# A Nanobody Against a RimJ/RimL Acetyltransferase

The surface this nanobody covers is a patchwork of helices, strands and loops, where aromatic and aliphatic side chains lie among charged and polar ones. It belongs to a RimJ/RimL family protein N-acetyltransferase from Paenibacillus.

Target sequence: MLLSYHPMKIADAEKIVTWKYENEYAMYSFSESNEDIQEMMNGEYFSVLDEMERVVGFICCGESARVPGGTSIGLYQEEGYLDIGLGLDPVLTGQKIGSVFLKQSLAFLQNHFKSSQFRLVVATFNERAIKVYERTGFKRDKEFYSKVHDEDMLFISMKLEMGTPFYSVRKAWV

Starting nanobody: DVQLVESGGGLVQPGGSLRLSCAASESISSFYSLAWYRQGPGEQRELVAVIFFTDYTNYADSVKGRFTISRDNAKNMVYLLMSNLRPEDTAVYYCNRGSSKPWGQGTQVTVSS

Here is the predicted structure of the unmutated complex.
Amino acid sequence: MLLSYHPMKIADAEKIVTWKYENEYAMYSFSESNEDIQEMMNGEYFSVLDEMERVVGFICCGESARVPGGTSIGLYQEEGYLDIGLGLDPVLTGQKIGSVFLKQSLAFLQNHFKSSQFRLVVATFNERAIKVYERTGFKRDKEFYSKVHDEDMLFISMKLEMGTPFYSVRKAWV
Amino acid sequence: DVQLVESGGGLVQPGGSLRLSCAASESISSFYSLAWYRQGPGEQRELVAVIFFTDYTNYADSVKGRFTISRDNAKNMVYLLMSNLRPEDTAVYYCNRGSSKPWGQGTQVTVSS
Repeated sequence: MLLSYHPMKIADAEKIVTWKYENEYAMYSFSESNEDIQEMMNGEYFSVLDEMERVVGFICCGESARVPGGTSIGLYQEEGYLDIGLGLDPVLTGQKIGSVFLKQSLAFLQNHFKSSQFRLVVATFNERAIKVYERTGFKRDKEFYSKVHDEDMLFISMKLEMGTPFYSVRKAWV
Repeated sequence: DVQLVESGGGLVQPGGSLRLSCAASESISSFYSLAWYRQGPGEQRELVAVIFFTDYTNYADSVKGRFTISRDNAKNMVYLLMSNLRPEDTAVYYCNRGSSKPWGQGTQVTVSS
């Protein structure tokens, strides 16, 4: 499956806000509100299309990928990481495309943002996603609580350092 | 909390140019992104352009090719160079850090013959 990445467009945002995740994953569902569409149009979101130009997912990066509980524990004071968030069409979840989706998303971000250090936050109940992240090379970092619908939920941050280990410091010249 | 102050708006004829400025009270080198938004009369605020700490930029389709976002970390400034202005670009322009609140006063741009 070859994926393409595009700055979020309002038509794609309108589709994504209708996605409904079930059971414990319902916390990832949008509310179909204009505020959710406006968030996706804030410049930090990208739609992910398949070869038939159907929206299969989205990614976000920067402040949109941050979780309030992480801010409270100072997670984001550790600089140099691109904070990322990913969402896959609920219909496609559980079909073993999560690894392909993640790997192509990281390649896009590395190539377009010139970043080789990534950080994400995931609810600890989401063992399947954590396993996919670990297989790709993400390592567990910090656990912390953040509120979801007025209830505390346990999250874990995970970090990935890609690229050339010999040049992870400021070895740039040219 | 960082304060962002917009300036550089004014009255300009169609086809004209303006440069908007956004002054930050703290170093902008630590910000993930800074963006320009605009809000016309009776309209919702919309993204115009964004610049990331990696210098990746993105633009609304309506301004692509006419507007350029840039930043000067040494001066703690973000700029929006607007060229080939159209009446439809008339709006209050706001600088903000992602979609976070609060919003500043903005700077009025009016494109009128």

Nothing here rests on measurement: every structure and outcome is computed. Residues are numbered sequentially along each chain, not by an antibody scheme. Each mutant is made from the best design so far, the incumbent, and compared with it.

## Where CDR2 meets the target's strands

What happens when N58V replaces an amide in the binder's CDR2 with a small hydrophobic side chain?

Prediction: The edit is tolerated, leaving the design about level. Binder Asn58 rests against target Pro7, and valine keeps that contact while also reaching target Phe46. Elsewhere, binder Gln44 loses its hydrogen bond to target Asn34, so gain and loss may cancel. The starting design remains the incumbent.

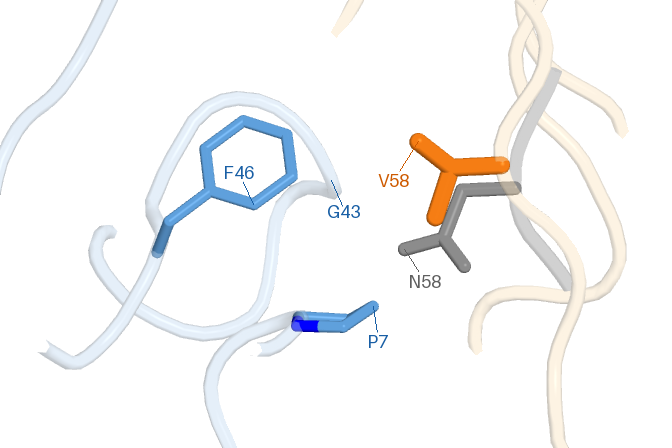
N58V, with the old side chain in gray, the new one in orange, and target Pro7, Gly43 and Phe46 in blue. Throughout, dashed lines are the polar contacts of just the one model drawn; the description keeps to bonds found in a majority of the models.

## Along CDR1

What comes of Y32F, which removes the hydroxyl from a ring in the binder's CDR1?

Prediction: This is advantageous. Binder Tyr32 lies against target Gly62, Arg66, Leu82 and Asp83, hydrogen bonding to Asp83 and the backbone of Tyr81. Phenylalanine gives up those bonds and settles among target Glu44, Cys61, Gly62, Leu82 and Phe113, while nearby CDR2 contacts rearrange. Without its hydroxyl, the ring seems free to occupy a more hydrophobic site. Y32F is carried forward.

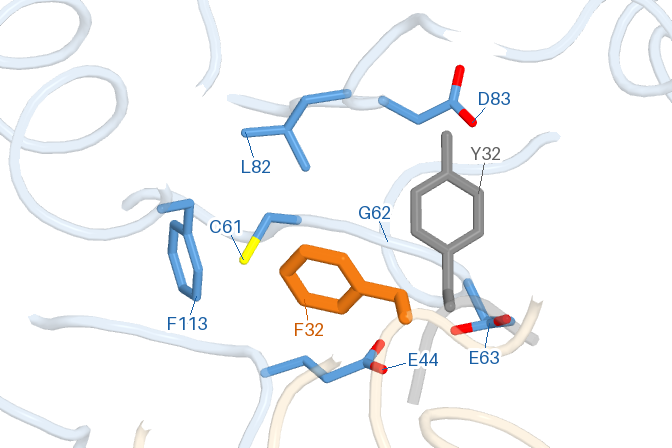
Y32F beside target Glu44, Cys61, Gly62, Leu82, Asp83 and Phe113.

Next door in CDR1, S33T adds a methyl group. How does the design respond?

Prediction: The addition is severely damaging. Like binder Ser33, threonine touches target Glu44 and hydrogen bonds to it. However, binder Tyr37, Leu47 and Phe53 lose their packing against target Asn42, Gly43 and Phe113, respectively, although binder Tyr56 gains a hydrogen bond to target His112. The extra bulk may nudge the wider interface out of register.

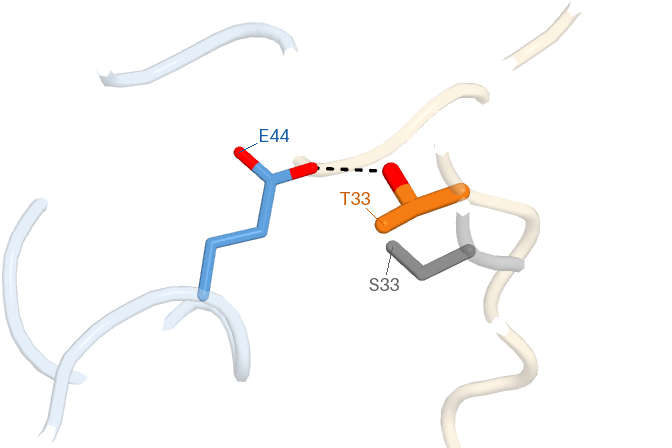
S33T with target Glu44.

Suppose A35L puts a larger aliphatic group at the end of CDR1. What follows?

Prediction: This mutant fares far worse than the incumbent. Binder Ala35 only grazes target Asn42, and leucine does little more than brush Asn42 and Gly43. Meanwhile binder Ser33, Tyr37 and Leu47 lose packing against the target loop from Asn42 to Glu44. Leucine plausibly acts as a wedge between the surfaces.

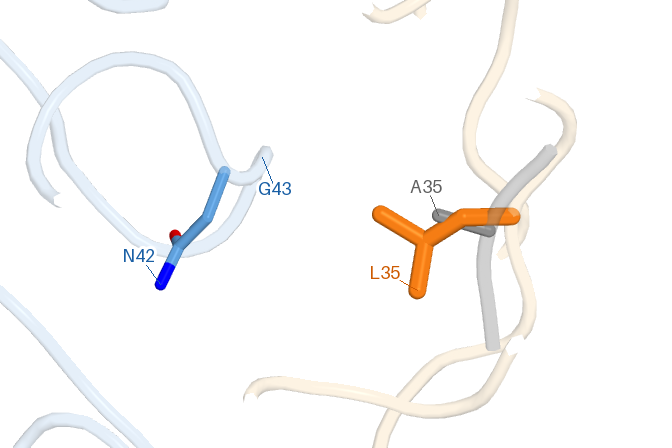
A35L near target Asn42 and Gly43.

## CDR3 and CDR2

What if R97Y trades a positive charge in the binder's CDR3 for an aromatic ring?

Prediction: The trade is damaging. Binder Arg97 lies against target Glu63 and forms a salt bridge with it, despite the like charge of target Arg66 nearby. Tyrosine finds no lasting contact, and the salt bridge from binder Lys101 to target Glu35 also goes. Pairing with Glu63 apparently outweighs any repulsion from Arg66.

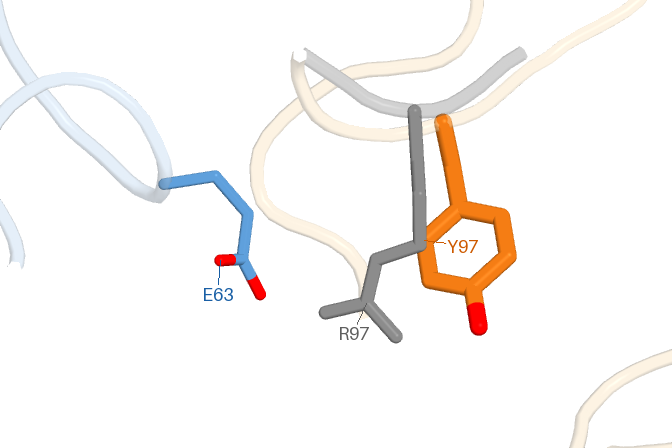
R97Y with target Glu63.

In CDR2, F53W enlarges an aromatic side chain. Where does that leave the design?

Prediction: Tryptophan is advantageous. Binder Phe53 leans on target Phe113, whereas Trp53 rests against target Leu82 and hydrogen bonds to the Phe113 backbone. Binder Thr54 also gains contact with target Lys114, though binder Lys101 loses its salt bridge to target Glu35. The indole may help by combining a broad nonpolar face with an NH donor, which phenylalanine lacks. F53W joins Y32F in the incumbent.

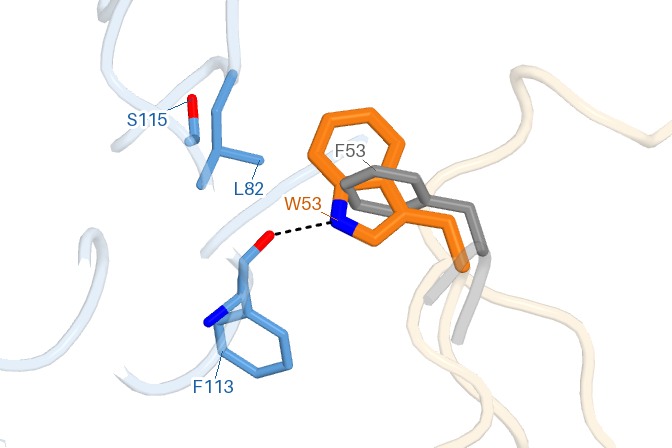
F53W beside target Leu82, Phe113 and Ser115.

## CDR1 and CDR3

How does CDR1 take S33N, an amide in place of a hydroxyl?

Prediction: The edit is highly damaging. Binder Ser33 sits against target Glu44 and hydrogen bonds to it, but with asparagine the complex cannot be modelled reliably, so there are no new contacts to read. Asparagine can donate hydrogen bonds too, which suggests that size or geometry is the difficulty.

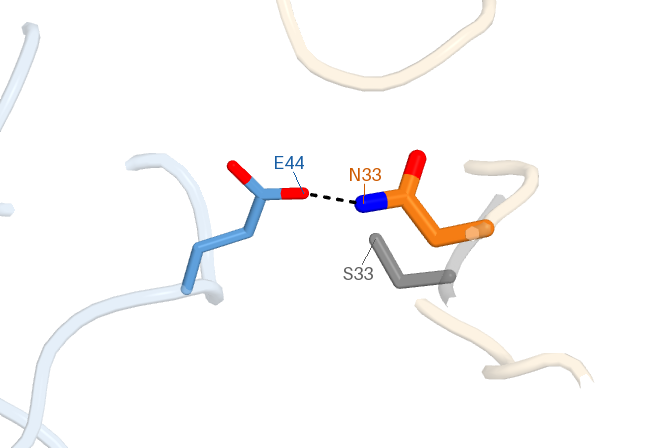
S33N with target Glu44.

And if R97G removes the CDR3 arginine's side chain altogether?

Prediction: Removal is severely damaging. Glycine cannot supply the salt bridge to target Glu63, and the nanobody has no dependable placement. Lost charge pairing would fit both mutants at this position, and glycine's flexibility may further unsettle the loop.

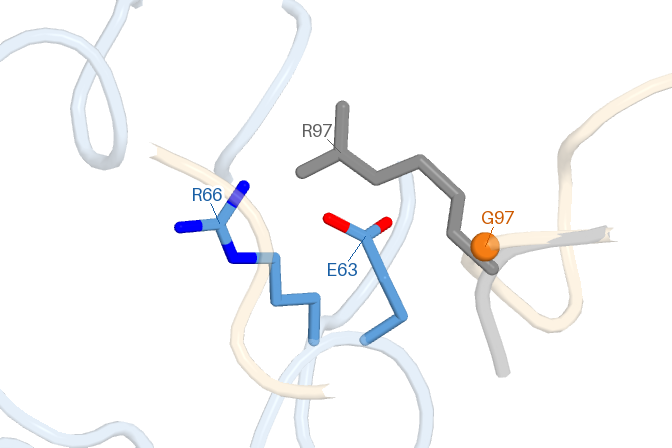
R97G laid onto the incumbent's pose, with target Glu63 and Arg66.

With binder Trp53 now present, what does F32Y do by restoring the CDR1 hydroxyl?

Prediction: It is strongly damaging. The ring leaves target Glu44, Cys61 and Phe113 and resumes hydrogen bonding to target Asp83 and the Tyr81 backbone. Binder Phe52 regains contact with Glu44, but binder Trp53 loses its backbone hydrogen bond and Thr54 parts from target Lys114. Where the ring sits appears to matter more than the bonds its hydroxyl can make.

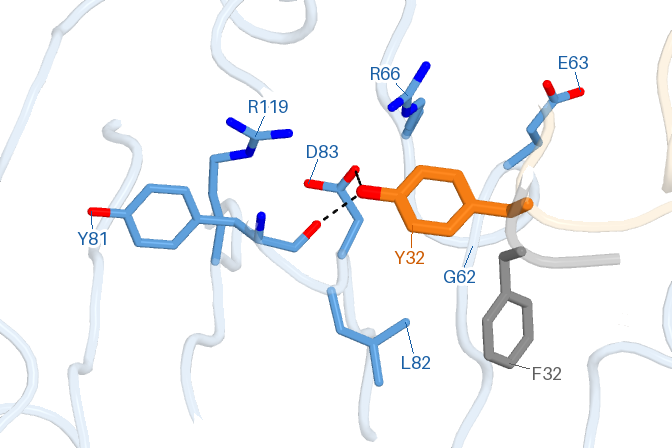
F32Y among target Gly62, Arg66, Tyr81, Leu82 and Asp83.

S33H brings an imidazole ring into CDR1. What should we expect?

Prediction: Histidine is very damaging. Serine's fit against target Glu44 gives way to a complex too uncertain to interpret. Histidine could in principle bond to a carboxylate, so crowding is a reasonable guess, as it is for threonine and asparagine.

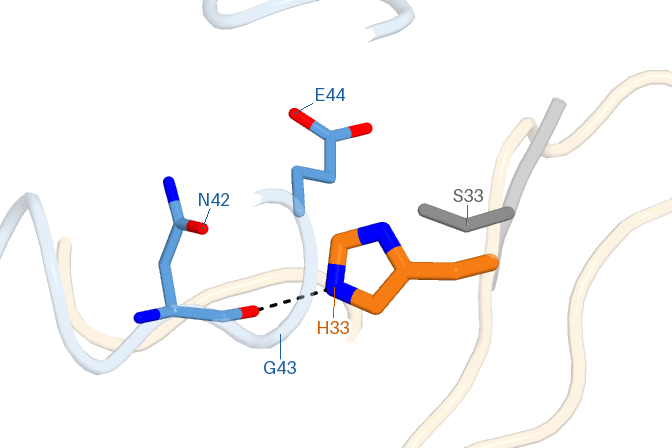
S33H near target Asn42, Gly43 and Glu44.

## Around the target's Phe113 and Glu44

What is the effect of T54D, which places a negative charge in the binder's CDR2?

Prediction: The effect is large and damaging. Binder Thr54 nestles against target Phe113 and Lys114, while the aspartate mutant yields no trustworthy arrangement. A neighbouring lysine does not guarantee a salt bridge, and stripping water from a carboxylate beside an aromatic ring may be costly.

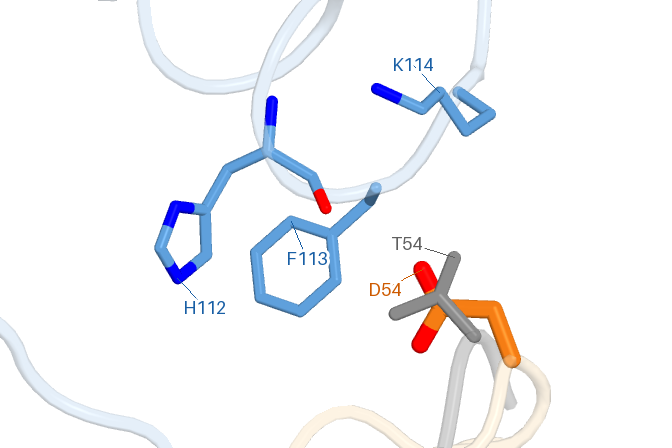
T54D beside target His112, Phe113 and Lys114.

F32I exchanges the CDR1 ring for a branched aliphatic group. How do the two compare?

Prediction: Isoleucine is severely damaging. It still touches target Gly62 and Leu82 but misses Glu44, Cys61 and Phe113. Binder Phe52 picks up target Glu44 and Cys61, yet binder Trp53 loses its hydrogen bond and Thr54 its contact with target Lys114. Hydrophobicity alone seems insufficient without the ring's reach and flat shape.

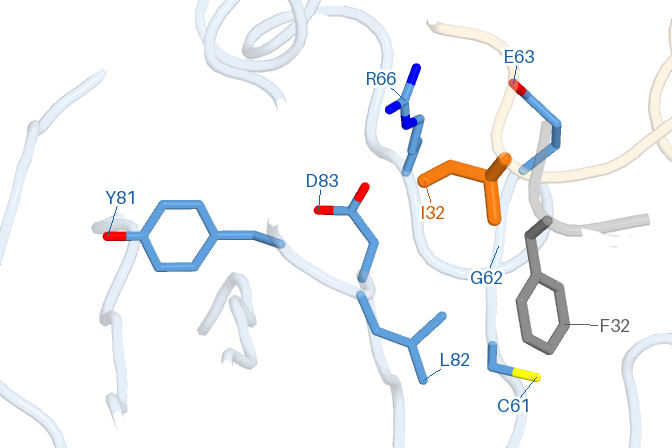
F32I among target Cys61, Gly62, Arg66, Leu82 and Asp83.

What happens when F52Y adds a hydroxyl to a ring in CDR2?

Prediction: The edit is advantageous. Binder Tyr52 keeps phenylalanine's contacts with target Phe46 and Phe113 and adds a hydrogen bond to the backbone of target Gly43. Unlike the hydroxyl at binder position 32, this one finds a partner while the ring keeps its neighbours, which probably explains the benefit. The incumbent now carries F52Y as well.

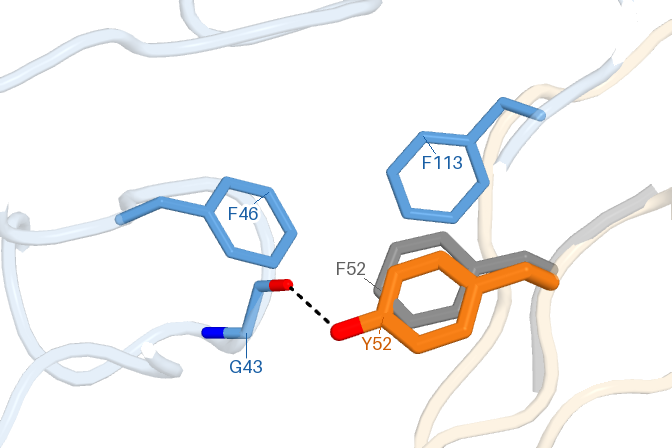
F52Y with target Gly43, Phe46 and Phe113.

How does the design fare when F32T puts a small polar side chain in CDR1?

Prediction: This mutant is far worse off. Threonine retains target Cys61 and Gly62 but loses phenylalanine's contacts with target Glu44, Leu82 and Phe113. It presumably leaves much of the hydrophobic site unfilled.

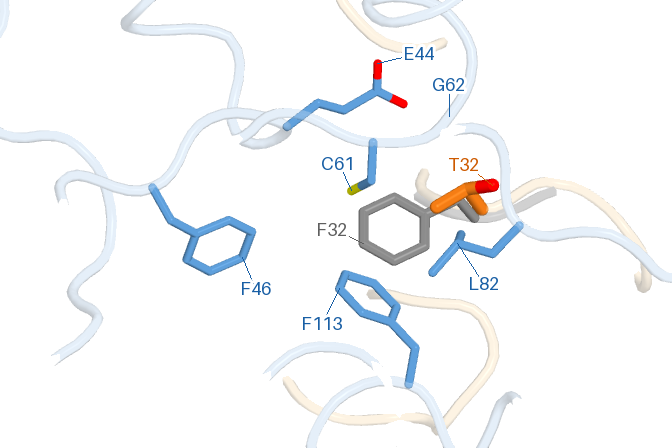
F32T among target Glu44, Phe46, Cys61, Gly62, Leu82 and Phe113.

What about S33D, a carboxylate in place of the CDR1 serine's hydroxyl?

Prediction: Aspartate is highly damaging, and the incumbent stands. Binder Ser33 hydrogen bonds to target Glu44, whereas the mutant cannot be placed with any assurance. Repulsion between the acids may contribute, but every replacement tried here is larger than serine and fares badly, so limited room is the simpler shared explanation.

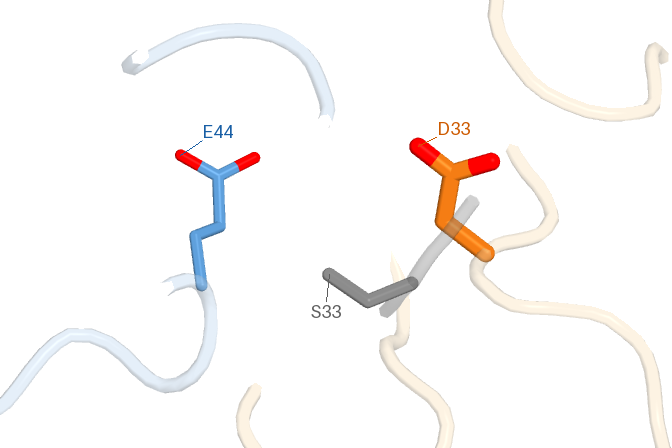
S33D with target Glu44.

## The whole interface

The best design combines Y32F, F52Y and F53W. It is predicted to be far better than the start, and its interface is modelled with confidence.

Final nanobody: DVQLVESGGGLVQPGGSLRLSCAASESISSFFSLAWYRQGPGEQRELVAVIYWTDYTNYADSVKGRFTISRDNAKNMVYLLMSNLRPEDTAVYYCNRGSSKPWGQGTQVTVSS

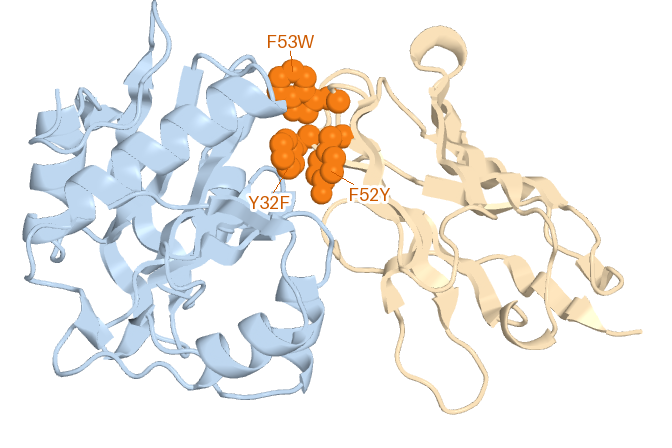
The final complex, with the target in pale blue, the binder in pale orange, and the side chains changed by Y32F, F52Y and F53W as orange spheres.

What, then, does this target want? In CDR1, the predictions favor phenylalanine at binder position 32, reaching the site around target Cys61, Leu82 and Phe113, and a small serine at 33 to hydrogen bond with target Glu44.

In CDR2, they favor tyrosine at 52, which joins aromatic packing to a bond with the target's Gly43 backbone, and threonine at 54 against target Phe113 and Lys114. Tryptophan is preferred to phenylalanine at 53, although its contacts are not prominent in the final model, so the reason is less certain.

In CDR3, they favor a positive arginine at 97 opposite target Glu63. Binder Tyr37, Gly98 and Ser99 also hydrogen bond to target Asn42, though no mutant tests them, while binder position 58 accepts either asparagine or valine.

The predictions argue against a hydroxyl on the ring or a smaller side chain at binder position 32, added bulk at 33 or 35, aspartate at 54, and loss of the charge at 97. A new hydrogen bond appears most useful when the packing around it survives.